# Editing a nanobody against a helix-turn-helix regulator

The surface this nanobody covers is a patchwork of helices and loops, with exposed phenylalanines and other hydrophobic side chains set among charged ones. It belongs to a helix-turn-helix transcriptional regulator from Atopobiaceae, and the sequence here may be just one domain of that protein. None of these binders has been made or assayed, so every structure and outcome is a prediction.

Target: MLHAMQIIPDVARTHVCTQVEVDMRSMLKVRLFEADMSQKELAERVGVSKDTVWRWTTDEGVGSMTLRRAVEVSEVLGCDVDGQFGLFRR

Starting nanobody: QVQLQESGGGLVQAGSSLRLACAATGSSISDYTMGWYRQAPGKQRGMVAIITSNGDTLYADSVKGRFTISRDNAKNTVYLQMNSLKPEDTATYYCHAILSRRYRVRGRPYHYWGQGTQVTVSS

The two are predicted to dock like this:
């Protein structure tokens, strides 16, 4: 995803940036509780650090999850990537 | 399959307390993660509180310190104690059940919902 999702514009082009800002609310902590799974266990099953999973539980960090990781996480948790029971809300 | 029925909603003044109850039938809630969600007109349904089969809890930031979820597996009932109610708490409150991961087969879990109970907080 971003590196490309970072919304800090290039210094040379900041005054002309037209990037759409998407407010996202992480739902990962909710999905973890529904699945009765710790952040540590999710990290182990997906193959990432606990810090990475923690970042995905924050509104600022959930957008850093690549599509591949979102699919993997949703399969581990038994939830959707998007929508009412997804990993994030707009 | 589990069936959920909420009760305890009503019209109250700000600062009041209410206790919602969710009675379950069809299955023991001891195998389920239970929760309360709410939806105000024009808004998305949002998590209020979750309690796992082990008794661990999660609360929305807007209700922490004011609301308490609890479960009584012997009565097959989940409660939401709501203190210091605010007009912003006005919503339909829904009970929710999802089978705990330790008891689930592969595939997506089914989400069970009650019919909802209205809570209206006047200023």
């Amino acid at each position: 995803m971003l590196h490309a999702m970072q919304i800090i514009p290039d210094v040379a082009r900041t005054h002309v940036c037209t990037q759409v800002e998407v407010d996202m609310r992480s739902m990962l902590k909710v999905r973890l509780f529904e699945a009765d799974m710790s952040q540590k266990e999710l990290a182990e099953r997906v193959g990432v650090s606990k810090d990475t999973v923690w970042r995905w539980t924050t509104d600022e960090g959930v957008g850093s999850m690549t599509l591949r990781r979102a699919v993997e996480v949703s399969e581990v948790l038994g939830c959707d990537v998007d929508g009412q029971f997804g990993l994030f809300r707009r | 399959q589990v069936q959920l029925q909420e009760s305890g909603g009503g019209l109250v003044q700000a600062g009041s307390s209410l206790r919602l109850a969710c009675a379950a039938t069809g299955s023991s809630i001891s195998d389920y993660t239970m929760g309360w969600y709410r939806q105000a007109p024009g808004k998305q349904r949002g998590m209020v509180a979750i309690i796992t089969s082990n008794g661990d809890t999660l609360y929305a930031d807007s209700v922490k310190g004011r609301f308490t979820i609890s479960r009584d597996n012997a009565k097959n009932t989940v409660y939401l104690q709501m203190n210091s109610l605010k007009p912003e708490d006005t919503a339909t409150y829904y009970c929710h059940a999802i089978l705990s991961r330790r008891y689930r087969v592969r595939g997506r879990p089914y989400h069970y919902w009650g019919q909802g109970t209205q809570v209206t907080v006047s200023s």

Residues are numbered sequentially along each chain, not by an antibody scheme. The nanobody begins by touching the target with its CDR2 and CDR3 loops and part of its framework. Each candidate makes one edit to the running best and is compared with it.

## I98L

With I98L in CDR3, predicted affinity falls. Leucine lies against the target's Glu34 just as isoleucine did. Elsewhere, binder Leu58 loses touch with target Lys29 while a few other contacts appear, which leaves no clear explanation. The starting design remains the running best.

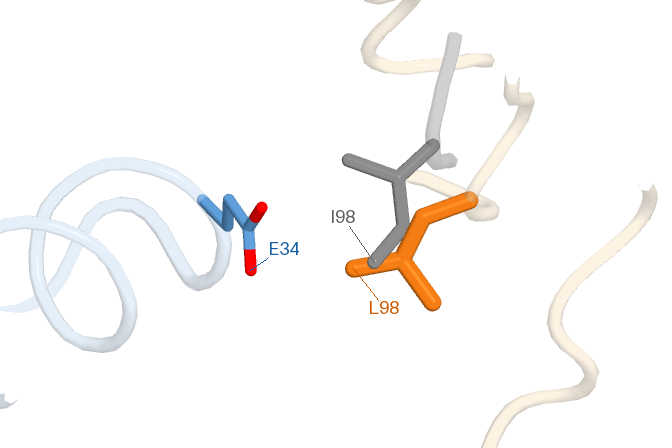
I98L beside the target's Glu34, with the old side chain in gray, the new one in orange and target residues in blue. Each close-up shows one of several predicted models, with close polar atoms joined by dashes; the description keeps to bonds found in a majority of the models.

## T33S

Computed binding goes up with T33S in CDR1. Threonine only grazed the target's Phe33 and Glu34, whereas serine hydrogen-bonds to their backbone and rests against Glu34. Binder Arg101 also gains a backbone-to-backbone hydrogen bond with target Ala35. Shedding a methyl group probably lets the hydroxyl approach the target's main chain more closely. T33S joins the running best.

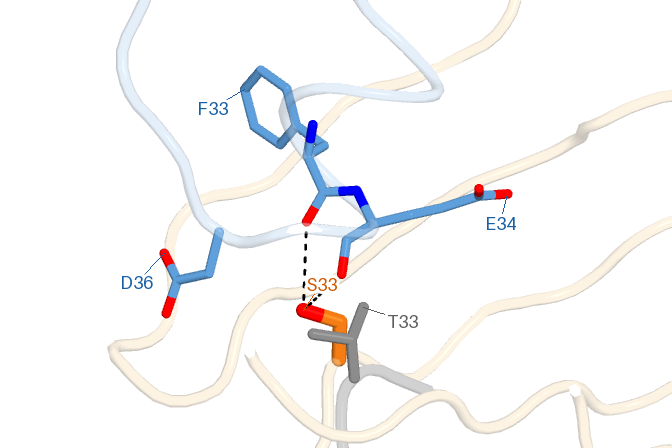
T33S with the target's Phe33, Glu34 and Asp36.

## L58M

L58M, in CDR2, makes predicted affinity fall sharply. Methionine covers the same target residues as leucine: Lys29, Val30 and Phe33. However, binder Ser33 loses its hydrogen bond to target Phe33, and binder Ile50 parts from target Val30. Leucine's branched shape may seat this region better than a flexible chain can, so greasiness alone seems insufficient. Leu58 stays.

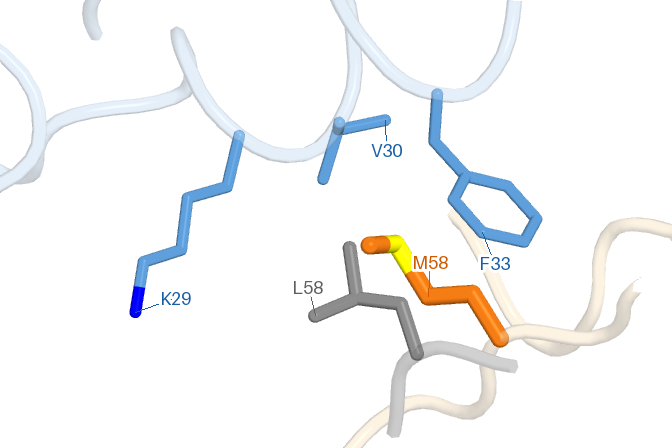
L58M with the target's Lys29, Val30 and Phe33.

## R108M

For R108M in CDR3, computed binding goes down a long way. Arginine lay against the target's Gly78, hydrogen-bonded to the backbone of Cys79 and formed a salt bridge with Asp80. Methionine makes no lasting contact, and binder Ser33's grip weakens too. An uncharged replacement apparently has little to offer this acidic loop, and the edit is dropped.

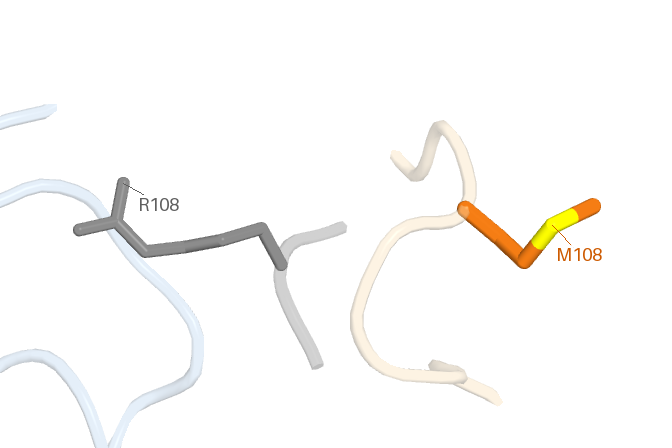
R108M, with the old binder laid onto the new pose and no target residue near enough to draw.

## I50F

Predicted affinity falls steeply with I50F in CDR2. Isoleucine touched the target's Val30 and Phe33, while phenylalanine touches Phe33 and Glu34. Binder Ser33 loses its backbone hydrogen bonds and its contact with Glu34, suggesting that the ring intrudes where the serine needs to sit. Ile50 is retained.

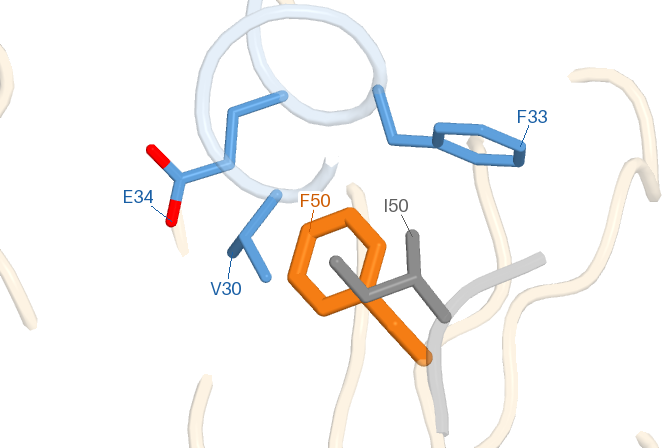
I50F with the target's Val30, Phe33 and Glu34.

## T52K

T52K, also in CDR2, sends computed binding far down. Threonine simply leaned on the target's Phe33. Lysine keeps that contact, hydrogen-bonds to the Phe33 backbone and forms a salt bridge with target Asp36. Yet binder Ser33 loses its hold on target Phe33 and Glu34, so the long side chain may gain its contacts by displacing more useful ones. Thr52 stays.

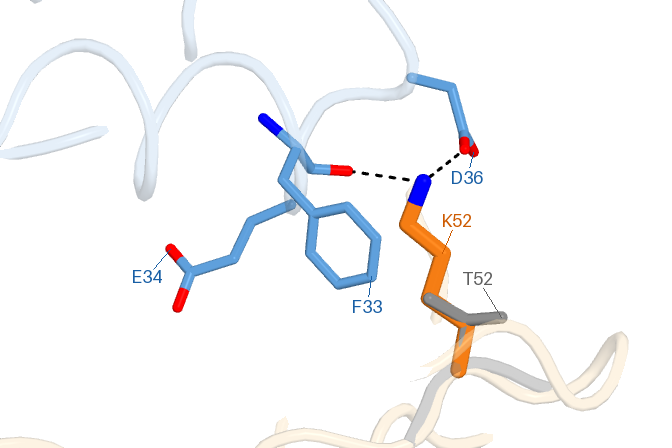
T52K with the target's Phe33, Glu34 and Asp36, the old binder laid onto the new pose.

## L58N

With L58N, predicted affinity falls heavily. The complex cannot be modelled reliably, so asparagine's contacts are unknown. It is close to leucine in size but polar, and probably a poor cover for the target's Val30, Phe33 and the hydrocarbon stem of Lys29. The running best is unchanged.

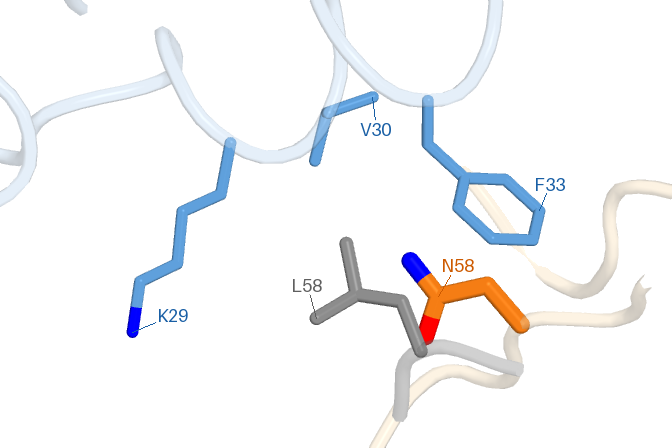
L58N with the target's Lys29, Val30 and Phe33.

## H96W

Computed binding goes down markedly with H96W at the base of CDR3. Histidine hardly reached the target's Glu34, and tryptophan presses against it. Binder Arg104 gains a hydrogen bond to the backbone of target Ala35, but binder Ser33 loses its links to target Phe33 and Glu34. Extra bulk here plausibly crowds the serine's site. His96 is kept.

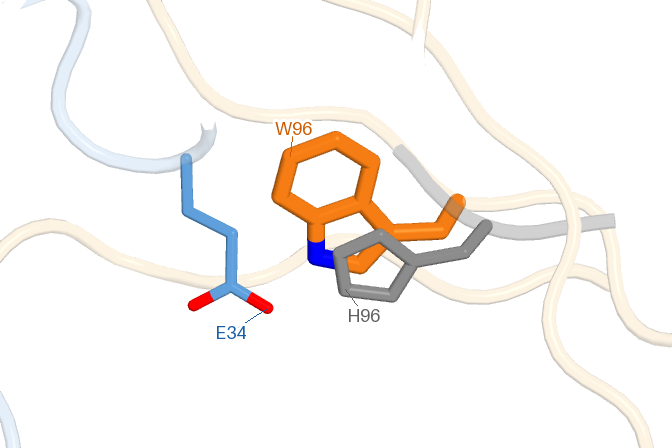
H96W with the target's Glu34.

## S100Y

S100Y in CDR3 brings a large fall in predicted affinity. Serine hydrogen-bonded to the target's Asp36, and tyrosine gives that up to lie against Glu34 and Ala35. Binder Ser33 again loses its bond to target Phe33. The position seems to have room only for a small side chain, and Ser100 remains.

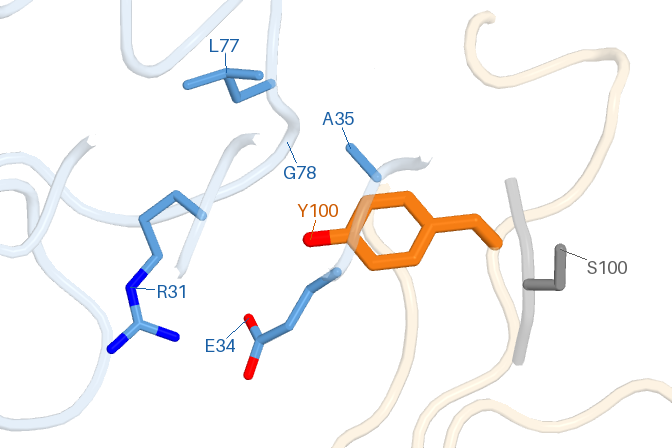
S100Y with target residues including Glu34 and Ala35, the old binder laid onto the new pose.

## R108S

Under R108S, computed binding goes down steeply. No trustworthy arrangement of the complex emerges, so the explanation rests on chemistry: serine has neither arginine's reach toward the target's Gly78 and Cys79 nor a charge to pair with Asp80. Arg108 stays.

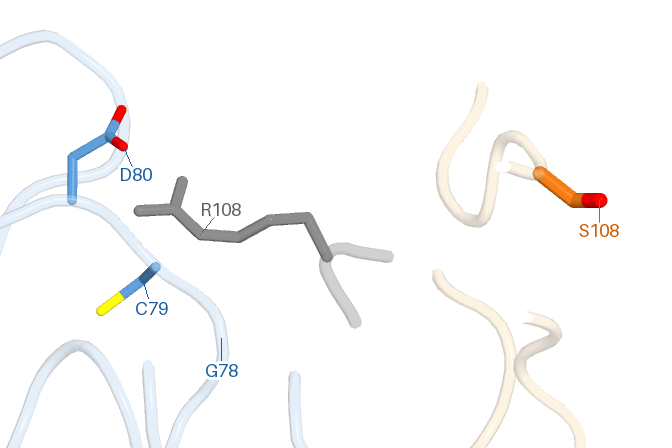
R108S with the target's Gly78, Cys79 and Asp80, the variant laid onto the earlier design's pose.

## R104W

Predicted affinity rises with R104W in CDR3. Arginine only brushed the target's Ala35 and Leu77. Tryptophan settles against Leu77 and Gly78, and binder Ser100 comes into closer contact with target Asp36. A broad ring likely suits this nonpolar patch at the end of a helix, where glycine leaves the backbone exposed. The running best now carries T33S/R104W.

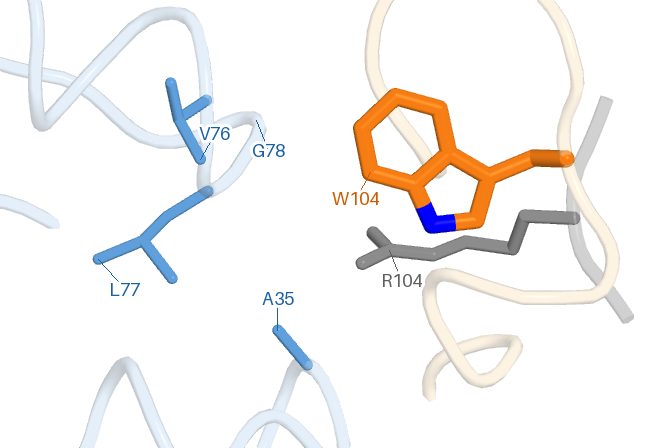
R104W with the target's Ala35, Val76, Leu77 and Gly78.

## R108W

R108W causes predicted affinity to fall a long way. Tryptophan does reach the target, lying against Gly78 and Cys79 and hydrogen-bonding to the Gly78 backbone. But arginine's bond to the Cys79 backbone and its salt bridge with Asp80 are gone. Methionine, serine and tryptophan all lack a positive charge, which points to the salt bridge as the likely asset. Arginine is kept.

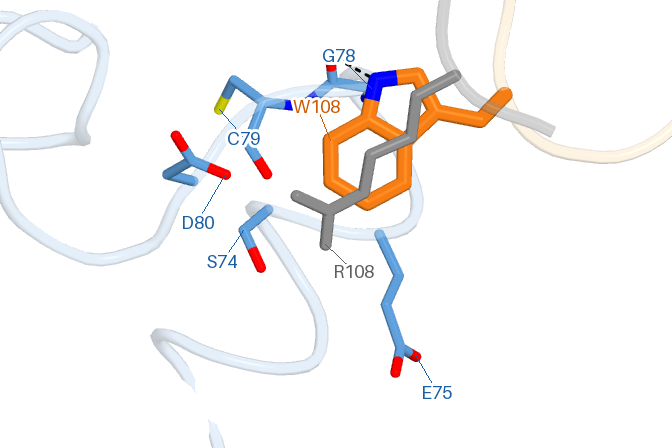
R108W with target residues including Gly78, Cys79 and Asp80.

## L58D

With L58D, computed binding goes far down, and the modelled placement is too uncertain to read contacts from. Aspartate could in principle pair with the target's Lys29, but it would also put a charge against Val30 and Phe33. Together with methionine and asparagine, it suggests that this spot needs both leucine's shape and its nonpolar character. Leu58 remains.

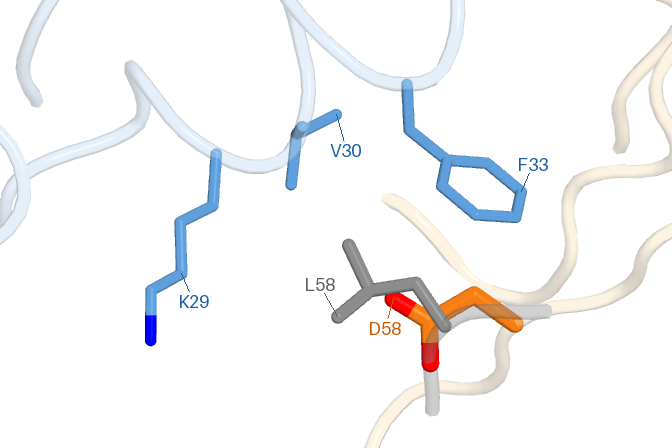
L58D with the target's Lys29, Val30 and Phe33.

## D56Y

Predicted affinity falls with D56Y in CDR2. Tyrosine, like aspartate, only skims the target's Phe33, so the ring finds no real partner. Farther off, binder Arg101 loses a hydrogen bond to the backbone of target Val76, and other CDR3 contacts shift. The local contacts do not explain the decline. Asp56 stays.

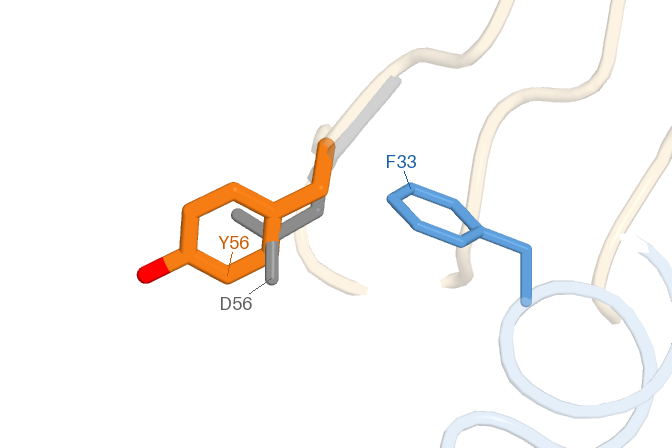
D56Y with the target's Phe33.

## R101F

Computed binding goes up with R101F in CDR3. Arginine touched the target's Ala35 and Met37 and hydrogen-bonded to the Val76 backbone, but its positive charge sat near target Arg45. Phenylalanine gives up the Val76 bond, keeps the backbone link to Ala35 and spreads across Ala35, Asp36, Met37, Glu41 and Arg45.

Next door, binder Arg102 gains a salt bridge with target Glu41 and a hydrogen bond to the Asp36 backbone. Relief of charge repulsion and broader packing probably both contribute. The running best becomes T33S/R101F/R104W.

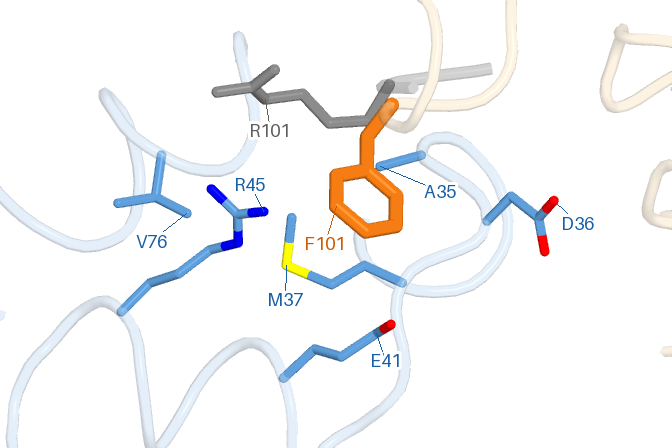
R101F with the target's Ala35, Asp36, Met37, Glu41, Arg45 and Val76.

## S100Q

S100Q makes predicted affinity fall sharply. Glutamine touches and hydrogen-bonds to the target's Asp36, as serine did. Around it, though, binder Thr52 and Ser53 lose their contacts with Asp36, and binder Ser33 loses its bond to target Phe33. As with tyrosine, a larger side chain appears to disturb its neighbours. Ser100 is retained.

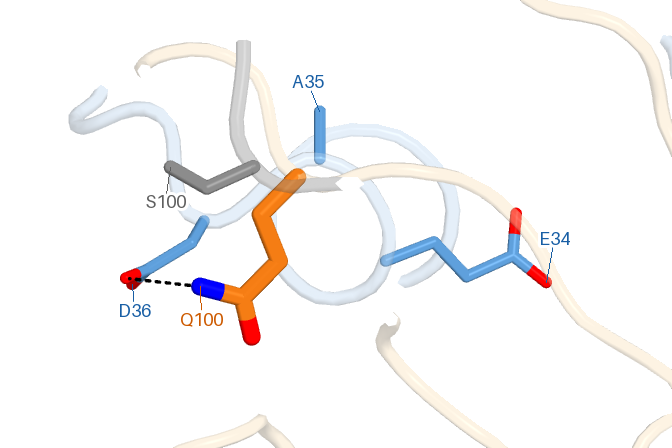
S100Q with the target's Glu34, Ala35 and Asp36.

## F101W

With F101W, computed binding stays about level. Tryptophan covers the same target residues as phenylalanine and adds a hydrogen bond to the Asp36 backbone, without clear benefit. Either neutral ring seems to serve here, and the running best keeps Phe101.

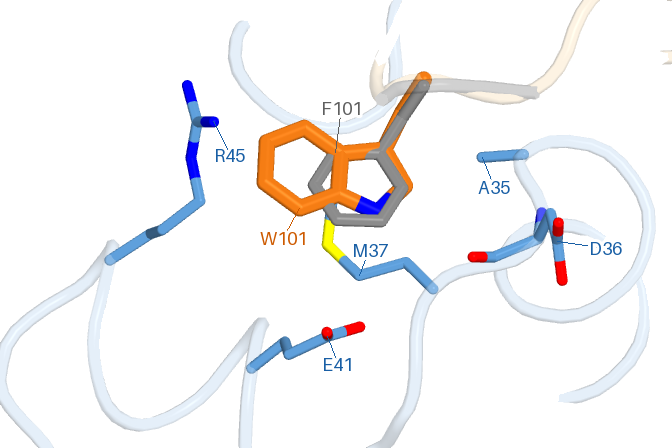
F101W with the target's Ala35, Asp36, Met37, Glu41 and Arg45.

## The final design

The best design overall is T33S/R101F/R104W. Its predicted affinity is far above that of the starting nanobody, and its interface is modelled with confidence.

Final nanobody: QVQLQESGGGLVQAGSSLRLACAATGSSISDYSMGWYRQAPGKQRGMVAIITSNGDTLYADSVKGRFTISRDNAKNTVYLQMNSLKPEDTATYYCHAILSFRYWVRGRPYHYWGQGTQVTVSS

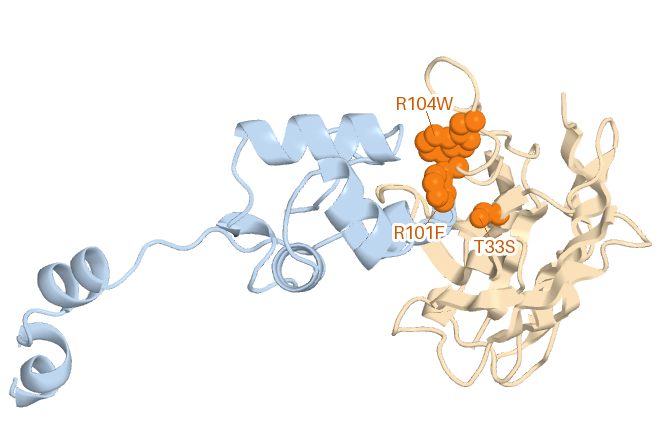
The whole final complex, with the target in pale blue, the binder in pale orange and the side chains that differ from the start as orange spheres.

## What this target wants

At the target's stretch from Phe33 to Asp36, the predictions favor small polar side chains. Binder Ser33 bonds to the backbone of Phe33 and Glu34, while binder Ser53 and Ser100 bond to Asp36. Beside them, the target's Val30 and Phe33 suit compact, branched partners, with binder Leu58 covering both and Ile50 and Thr52 meeting Phe33. Binder Ile98 is preferred over leucine against target Glu34.

Farther out, the predictions favor aromatic rings: phenylalanine or tryptophan at binder position 101, over the target's Met37 and Arg45, and tryptophan at 104, over its Leu77 and Gly78. Positive charge suits places with an acidic partner, above all binder Arg108 opposite target Asp80. Binder Arg102 similarly meets target Asp36 and Glu41, though it was never varied. Also unvaried are framework contacts such as binder Tyr37 with target Glu34, Met47 with target Val30 and Trp113 with target Phe85.

The predictions argue against replacing binder Leu58, removing the charge at 108 or placing a positive charge near the target's Arg45. They also disfavor the larger side chains tried at binder positions 50, 52, 96 and 100, each of which loosens Ser33's hold on the target backbone even while making contacts of its own.